User: What surface does this minibinder cover on phosphoribosyl-ATP pyrophosphohydrolase?

Target sequence: MQDPKSLTSVALFHQTFKHPVLPEPTIPSETRCNLRVSLLAEELKELEEAIENKDIVEIADALCDLQYVLSGAILEFGLGEKFKTLFDEVQRSNMSKACKTEEEAKATVAHYEAKGTPCFYEKEGDLFLVFREGDHKTLKSINYSPADLKNILEK

Starting binder: GPDWAEITRRIRIDHVIRRMEKAARWMREIIESGNDSEKARRRLRRLIAKYAALLAELIELLAQQ

Predicted starting complex, target first:
């Protein structure tokens, strides 16, 4: 599947119609922040109604509008140039919850069992997931690390 | 610098107008389809109510100019 050029397309729209595209990370006025939040909330409400109507065309339209307005918010907070790097770091962190090798999964199980949490691992595609006994809650790999967005924004 | 209050109003107006246009398109599709089911009638009533609410918001925004 292909990703849409959401930021680039919406940046062209903002530039054409003199809507904001800020060059550096910025927290605009409270009024501007409230505007961006309200636009997102209204499009989310549109999606909720489209789902209630069970209309896939209306759902697709609402999802496109939501992504469009979200892209506008990213540009107004001055995050357009950094957003790919920010998102890739979030994705890295989210995927670091899974174990990359069976050896890592075994070490993760040993870690939790040493702390009194019985667990087991299962292969899922090319990855391994660790599950707590009883309720099968997915436990984070010992190599999990949280996203570091501050470092990206400070550069 | 930019008149952020006026930019905010223009963006909000454009957004409200876009939503009105979409509601009107969906209303037209239901009417032209000839679908007279209870589900279609409920959708039409909700679209009419949404259009009316958006119109009220547009009137308020335009009065602030």

Expert: It covers a largely helical face rich in glutamate and aspartate, including the target's Glu42, Glu43, Glu46, Glu58, Asp61 and Asp65. Toward one end lie the target's Pro20, Arg32 and Leu35. The binder meets this surface with two helices. All structures and binding effects here come from computation, not measurement.

User: How does the binder mutation W26Y compare with the baseline, meaning the best design so far?

Expert: It probably matches the baseline. Trp26, on the binder's first helix, rests against target Val57 and Glu58. Tyrosine keeps the Glu58 contact and hydrogen-bonds to Asp61, apparently an even trade between aromatic rings. Trp26 stays.

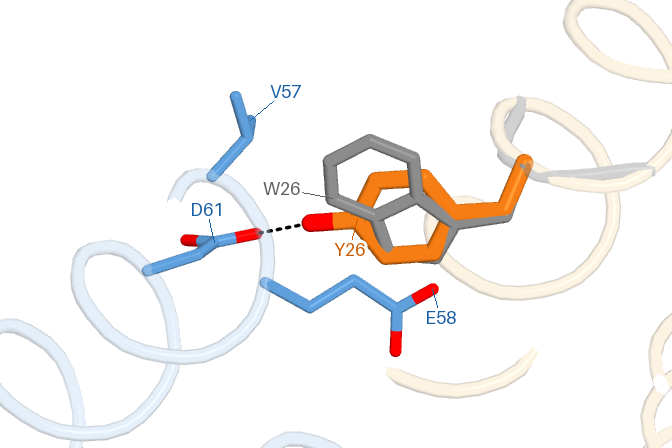
W26Y beside Val57, Glu58 and Asp61, with the old side chain gray, the new one orange and target residues blue. Only one of the repeated predictions is pictured each time, with dashes for its possible hydrogen bonds; the text goes by what most predictions agree on, which may be fewer bonds.

User: Would you keep K22Y or drop it?

Expert: Drop it; predicted binding suffers. Lys22, on the first helix, forms salt bridges with target Glu43, Asp61 and Asp65. The tyrosine variant has no reliable pose, so its contacts are unknown, but a neutral ring plausibly cannot replace a positive charge among these carboxylates.

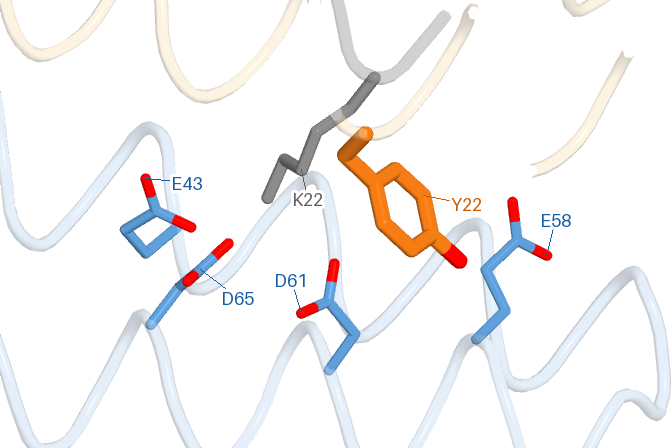
K22Y with target Glu43, Glu58, Asp61 and Asp65.

User: Where does R19H together with K39M stand?

Expert: Behind the baseline, by prediction. Arg19 on the first helix pairs with target Glu42 and Glu46, while Lys39 on the second only grazes Asn53 and Lys54. The variant cannot be placed with confidence. Losing positive charge near an acidic surface may matter, but neither mutation can be blamed individually, and both are dropped.

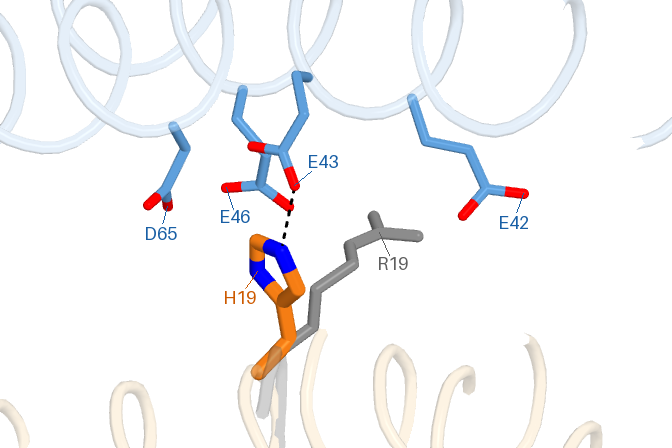
R19H with target Glu42, Glu43, Glu46 and Asp65.

User: Tighter or looser binding after R10E plus R12P?

Expert: Looser, the models suggest. On the first helix, Arg10 brushes target Phe17 and Lys18, and Arg12 lies against Leu35 and hydrogen-bonds to Ser38. No dependable pose emerges for the variant. Proline could disrupt the helix and glutamate adds negative charge, though their effects can't be separated. Both arginines stay.

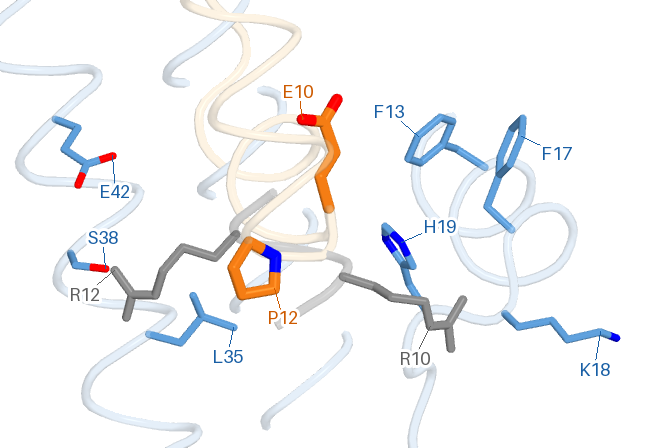
R10E and R12P, overlaid on the earlier pose, with target residues including Phe17, Lys18, Leu35 and Ser38.

User: If I introduce I48R, what happens to binding?

Expert: Predicted binding increases. Neither isoleucine nor arginine at this second-helix position makes a lasting contact with the target, so contacts don't explain the gain. A more positive binder might suit the acidic surface, but that is conjecture. I48R joins the baseline.

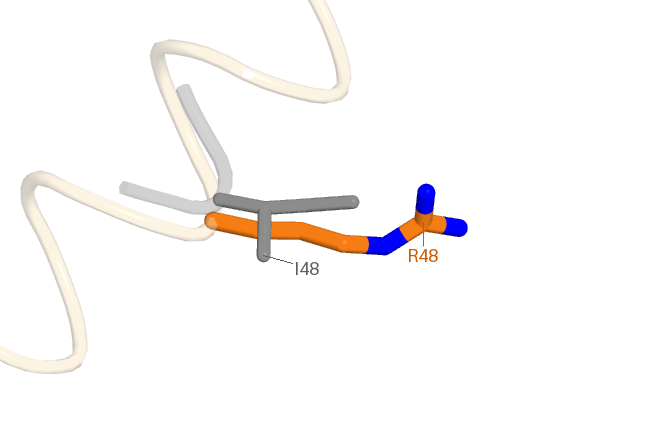
I48R, with no target residue near enough to draw.

User: Would R18H help or hurt the interaction?

Expert: Neither, really, in the predictions. Arg18, on the first helix, forms a salt bridge with target Asp65. Histidine sits against that aspartate and hydrogen-bonds to it, while binder His15 gains a hydrogen bond to target Glu43. These polar contacts seem to compensate for the lost charge. The baseline is unchanged.

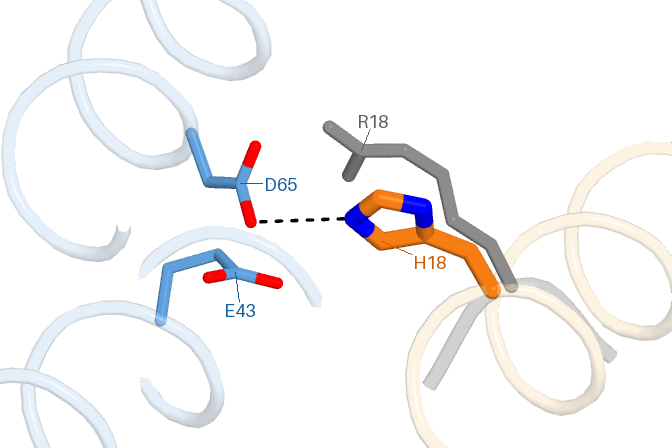
R18H with target Glu43 and Asp65.

User: How does W4D compare with the baseline?

Expert: It probably outperforms it. Trp4, near the start of the first helix, leans on target Pro20 and Arg32. Aspartate instead forms a salt bridge with Arg32 and a hydrogen bond with Ser29. Binder Ile7 now settles against Pro20 and Arg32, and binder Thr8 hydrogen-bonds to Arg32. This corner of the target carries a positive charge, which likely explains why a small acid suits it. W4D is carried forward.

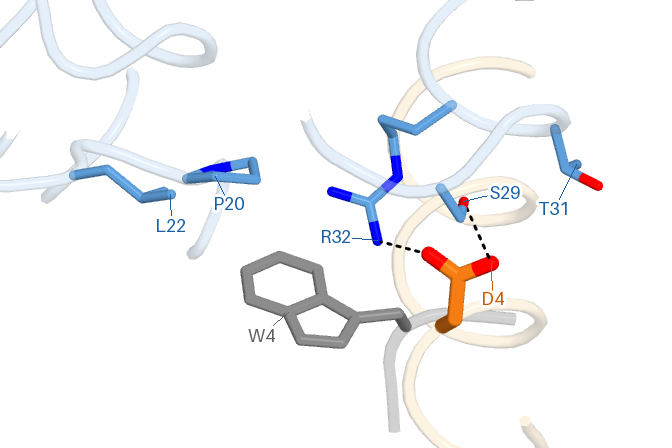
W4D with target residues including Pro20, Ser29 and Arg32.

User: Should I keep or drop K22W?

Expert: Drop it; predicted binding suffers badly. Tryptophan touches target Glu58 and Asp61 and hydrogen-bonds to the latter, but gives up lysine's salt bridges to Asp61 and Asp65. Binder Thr8 also loses target Arg32, and binder Arg46 loses Glu52. As with tyrosine, a bulky neutral ring appears a poor match for clustered acids.

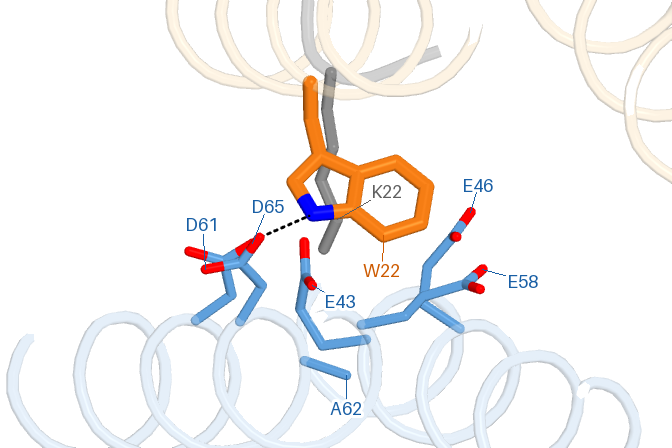
K22W with target residues including Glu58, Asp61 and Asp65.

User: Where does R25P stand?

Expert: It is predicted to fall behind the baseline. Arg25, on the first helix, pairs with target Asp61, whereas proline makes no persistent contact. Binder Ile7 and Thr8 also lose their hold on target Arg32. The cause could be the missing charge, a distorted helix or both, since proline lacks the backbone hydrogen-bond donor a helix uses. Arg25 stays.

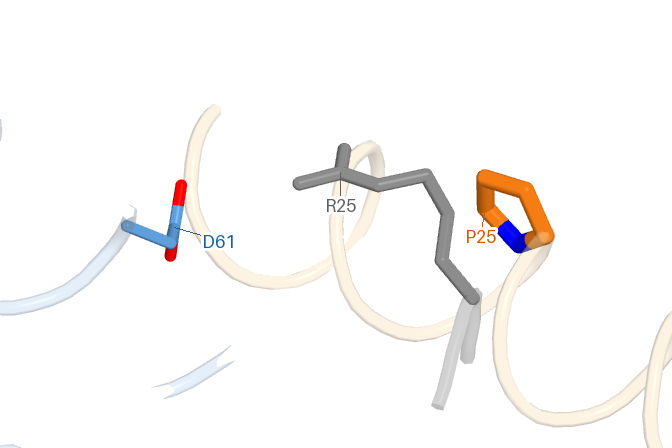
R25P with target Asp61.

User: Is binding tighter or looser with R19L?

Expert: Neither, as modelled. Arginine's salt bridges to target Glu42 and Glu46 give way to leucine resting against Glu46, and binder Arg43 loses its bridge to Asp55. Charge at position 19 thus looks dispensable, perhaps because leucine favors helices and can cover a glutamate's nonpolar stem. The baseline stays as it is.

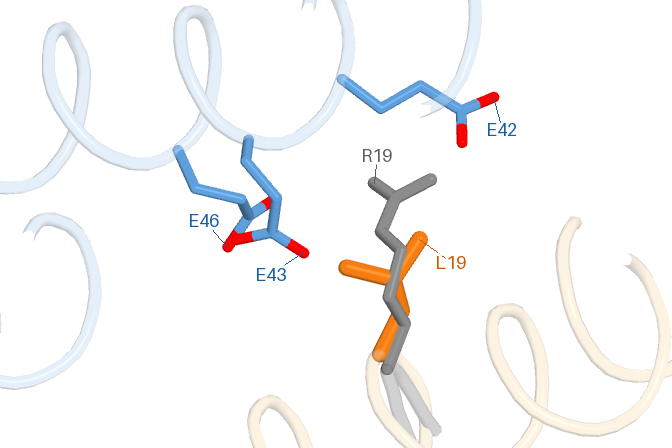
R19L with target Glu42, Glu43 and Glu46.

User: What happens if I combine I7Y and K22R?

Expert: Binding is expected to decrease. Tyr7 keeps isoleucine's contacts with target Pro20 and Arg32 and adds hydrogen bonds to Arg36 and Glu76. Arg22 keeps the bridges to target Asp61 and Asp65 and adds Glu43 and Glu46. However, binder Thr8 loses target Arg32, and binder Arg10 loses Lys18. The larger side chains may shift the helix, though which is responsible is unclear. Neither is kept.

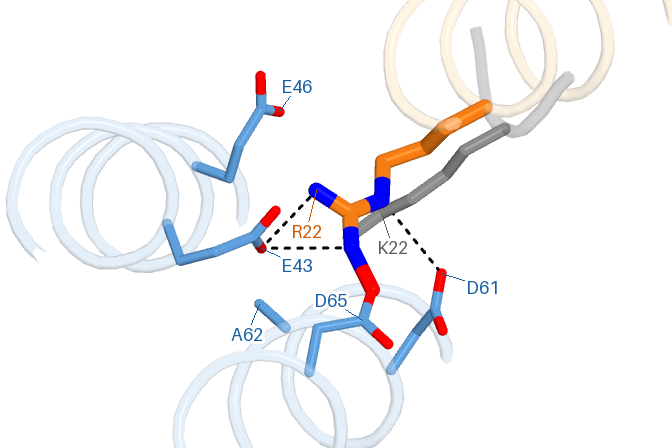
K22R with target residues including Glu43, Glu46, Asp61 and Asp65.

User: Does R43M help or hurt?

Expert: It hurts predicted binding. Arg43, on the second helix, lies against target Asn53 and forms salt bridges with Asp55 and Glu58. Methionine merely skims Glu58, and binder Arg46 switches from Glu52 to Glu58. A long side chain without the charge seems insufficient here, so Arg43 stays.

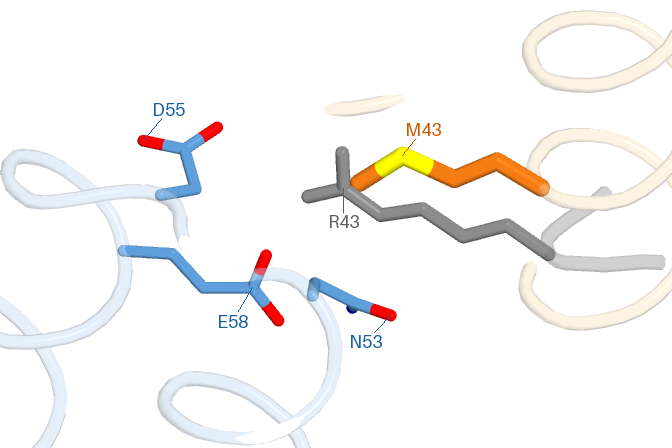
R43M with target Asn53, Asp55 and Glu58.

User: How does R18V measure up against the baseline?

Expert: It probably underperforms. In this baseline's model, Arg18 only brushes target Asp65 and Tyr68, and valine makes no stable contact. Elsewhere, binder Arg10, His15 and Arg25 lose contacts with target Lys18, Glu43 and Asp61, respectively. Unlike histidine, valine offers the acids no hydrogen bond, and its branched shape suits helices poorly; either could contribute. It is dropped.

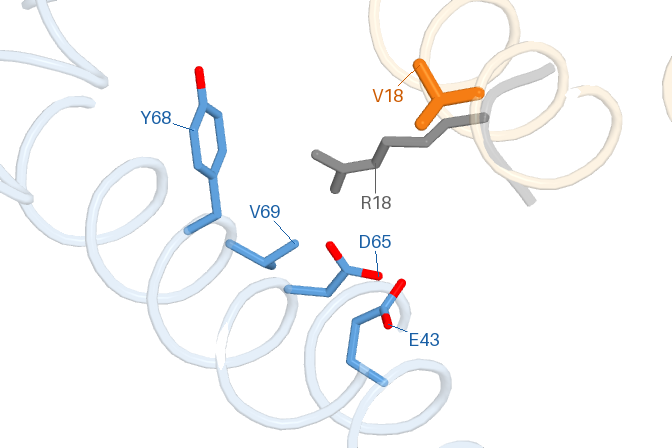
R18V with target Glu43, Asp65, Tyr68 and Val69.

User: Would you keep E29K?

Expert: Keep it; predicted binding improves. Glu29, late in the first helix, has no consistent target contact, and lysine only grazes Val57. Binder Lys22 gains a bridge to target Glu46, and binder Trp26 gains contact with Asp55. Reversing the charge plausibly relieves repulsion from this acidic region. E29K enters the baseline.

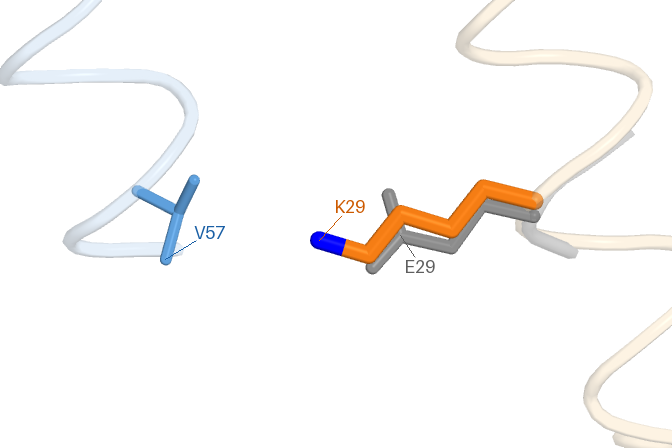
E29K with target Val57.

User: Where does R18H combined with R19L stand?

Expert: Ahead of the baseline, in the predictions. His18 replaces arginine's salt bridge to target Asp65 with hydrogen bonds to Glu43 and Asp65. Leu19 gives up the bridges to Glu42 and Glu46 but still lies against Glu42. Binder Lys22 shifts its bridge from target Glu46 to Glu43, and Trp26 moves from Asp55 and Val57 toward Asp61.

Each mutation alone was about neutral on an earlier baseline. Shorter side chains may fit better together, or the intervening mutations may matter, so the credit goes to the pair. Both are carried forward.

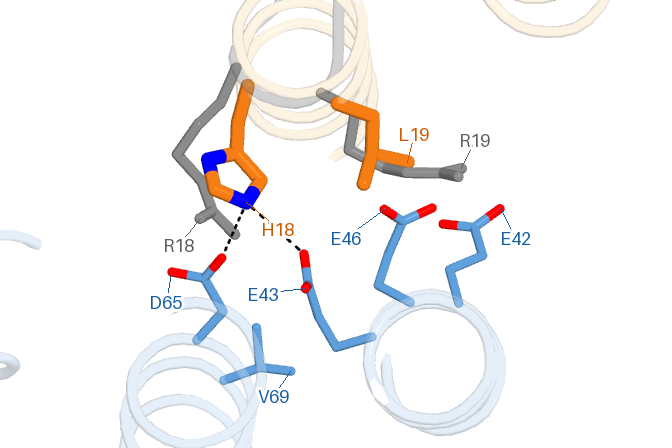
R18H and R19L with target residues including Glu42, Glu43, Glu46 and Asp65.

User: Tighter or looser after R46K?

Expert: Neither, according to the models. Arg46, on the second helix, forms salt bridges with target Glu49 and Glu52, while lysine holds no regular partner. Those particular bridges appear expendable, perhaps because the positive charge remains. Arg46 stays.

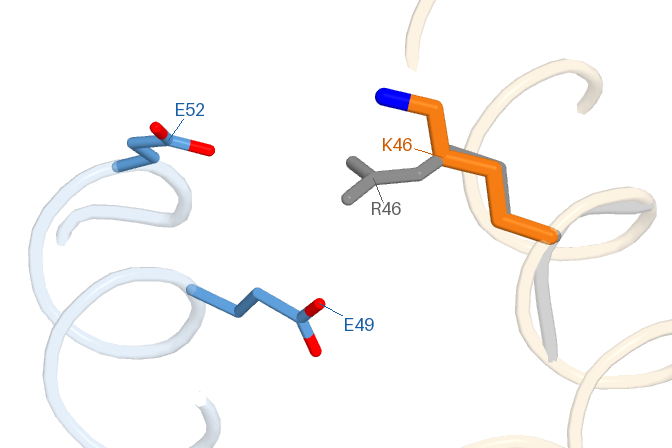
R46K with target Glu49 and Glu52.

User: What would R43Q do to binding?

Expert: Computed binding decreases. Glutamine hydrogen-bonds to target Asn53, which arginine rested against, but loses the salt bridge to Glu58. Binder Arg25 picks up Glu58, and Trp26 leaves Asp61 for Ala50 and Asn53. With methionine also falling short, the likely lesson is that position 43 needs its charge. Arg43 is retained.

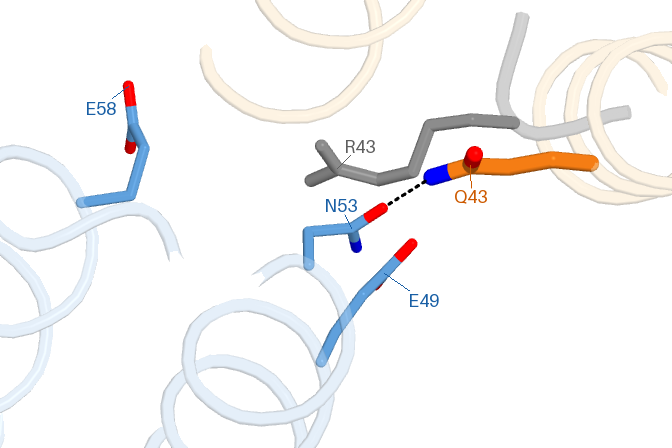
R43Q with target Glu49, Asn53 and Glu58.

User: Would K39E help or hurt?

Expert: It is predicted to hurt. Lys39 makes only glancing contact with target Glu52, and glutamate makes none that lasts. Direct contacts explain little, but repulsion from the acidic surface would fit. Lys39 stays.

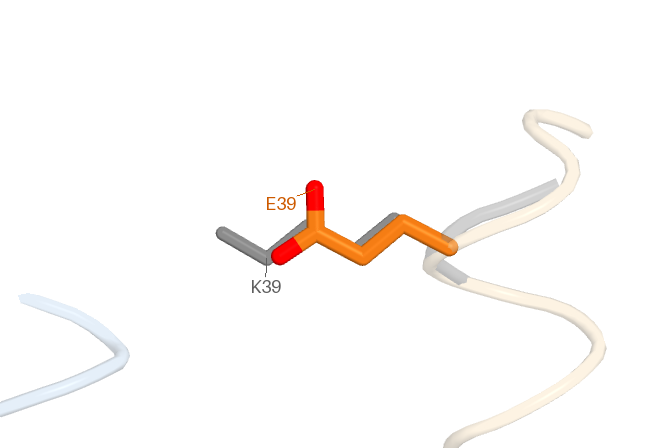
K39E, with the old binder overlaid on the new pose and no target residue near enough to draw.

User: Which design is best overall?

Expert: The one carrying W4D, R18H, R19L, E29K and I48R. It is predicted to bind far better than the starting design, with a confidently modelled interface.

Final binder: GPDDAEITRRIRIDHVIHLMEKAARWMRKIIESGNDSEKARRRLRRLRAKYAALLAELIELLAQQ

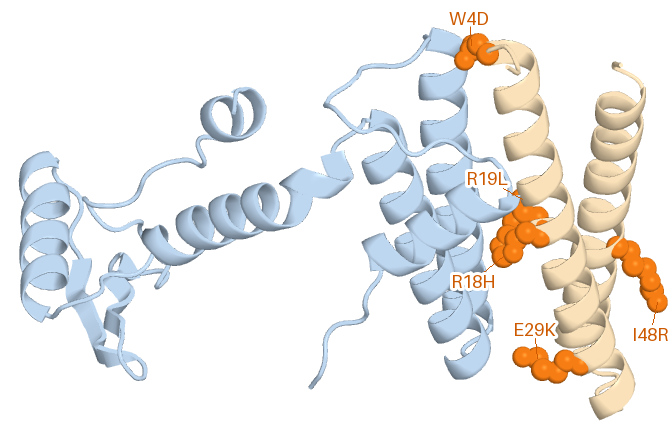
The final complex, with the target pale blue, the binder pale orange and side chains that differ from the start as orange spheres.

User: What does this target want from a binder?

Expert: The predictions favor positive charge facing the acids. Binder Lys22 engages target Glu43, Asp61 and Asp65, and Arg43 engages Glu58. In the final model, Arg25 pairs with Asp61, Lys29 with Asp55 and Glu58, and Lys50 with Glu46 and Glu49. Arginine is also favored over isoleucine at position 48, away from the contacts.

Around target Arg32, they favor a small acid at binder position 4, with Ile7 and Ile11 providing nonpolar contact near Pro20. In the middle, hydrogen-bonding His18 alongside nonpolar Leu19 is preferred to a pair of arginines. Position 26 accepts tryptophan or tyrosine, and position 46 arginine or lysine.

They disfavor aromatic rings at 22, neutral replacements at 43, valine at 18, glutamate at 29 or 39, and probably proline within the first helix. Added contacts at a mutated site are no guarantee of better predicted binding, especially when others slip elsewhere.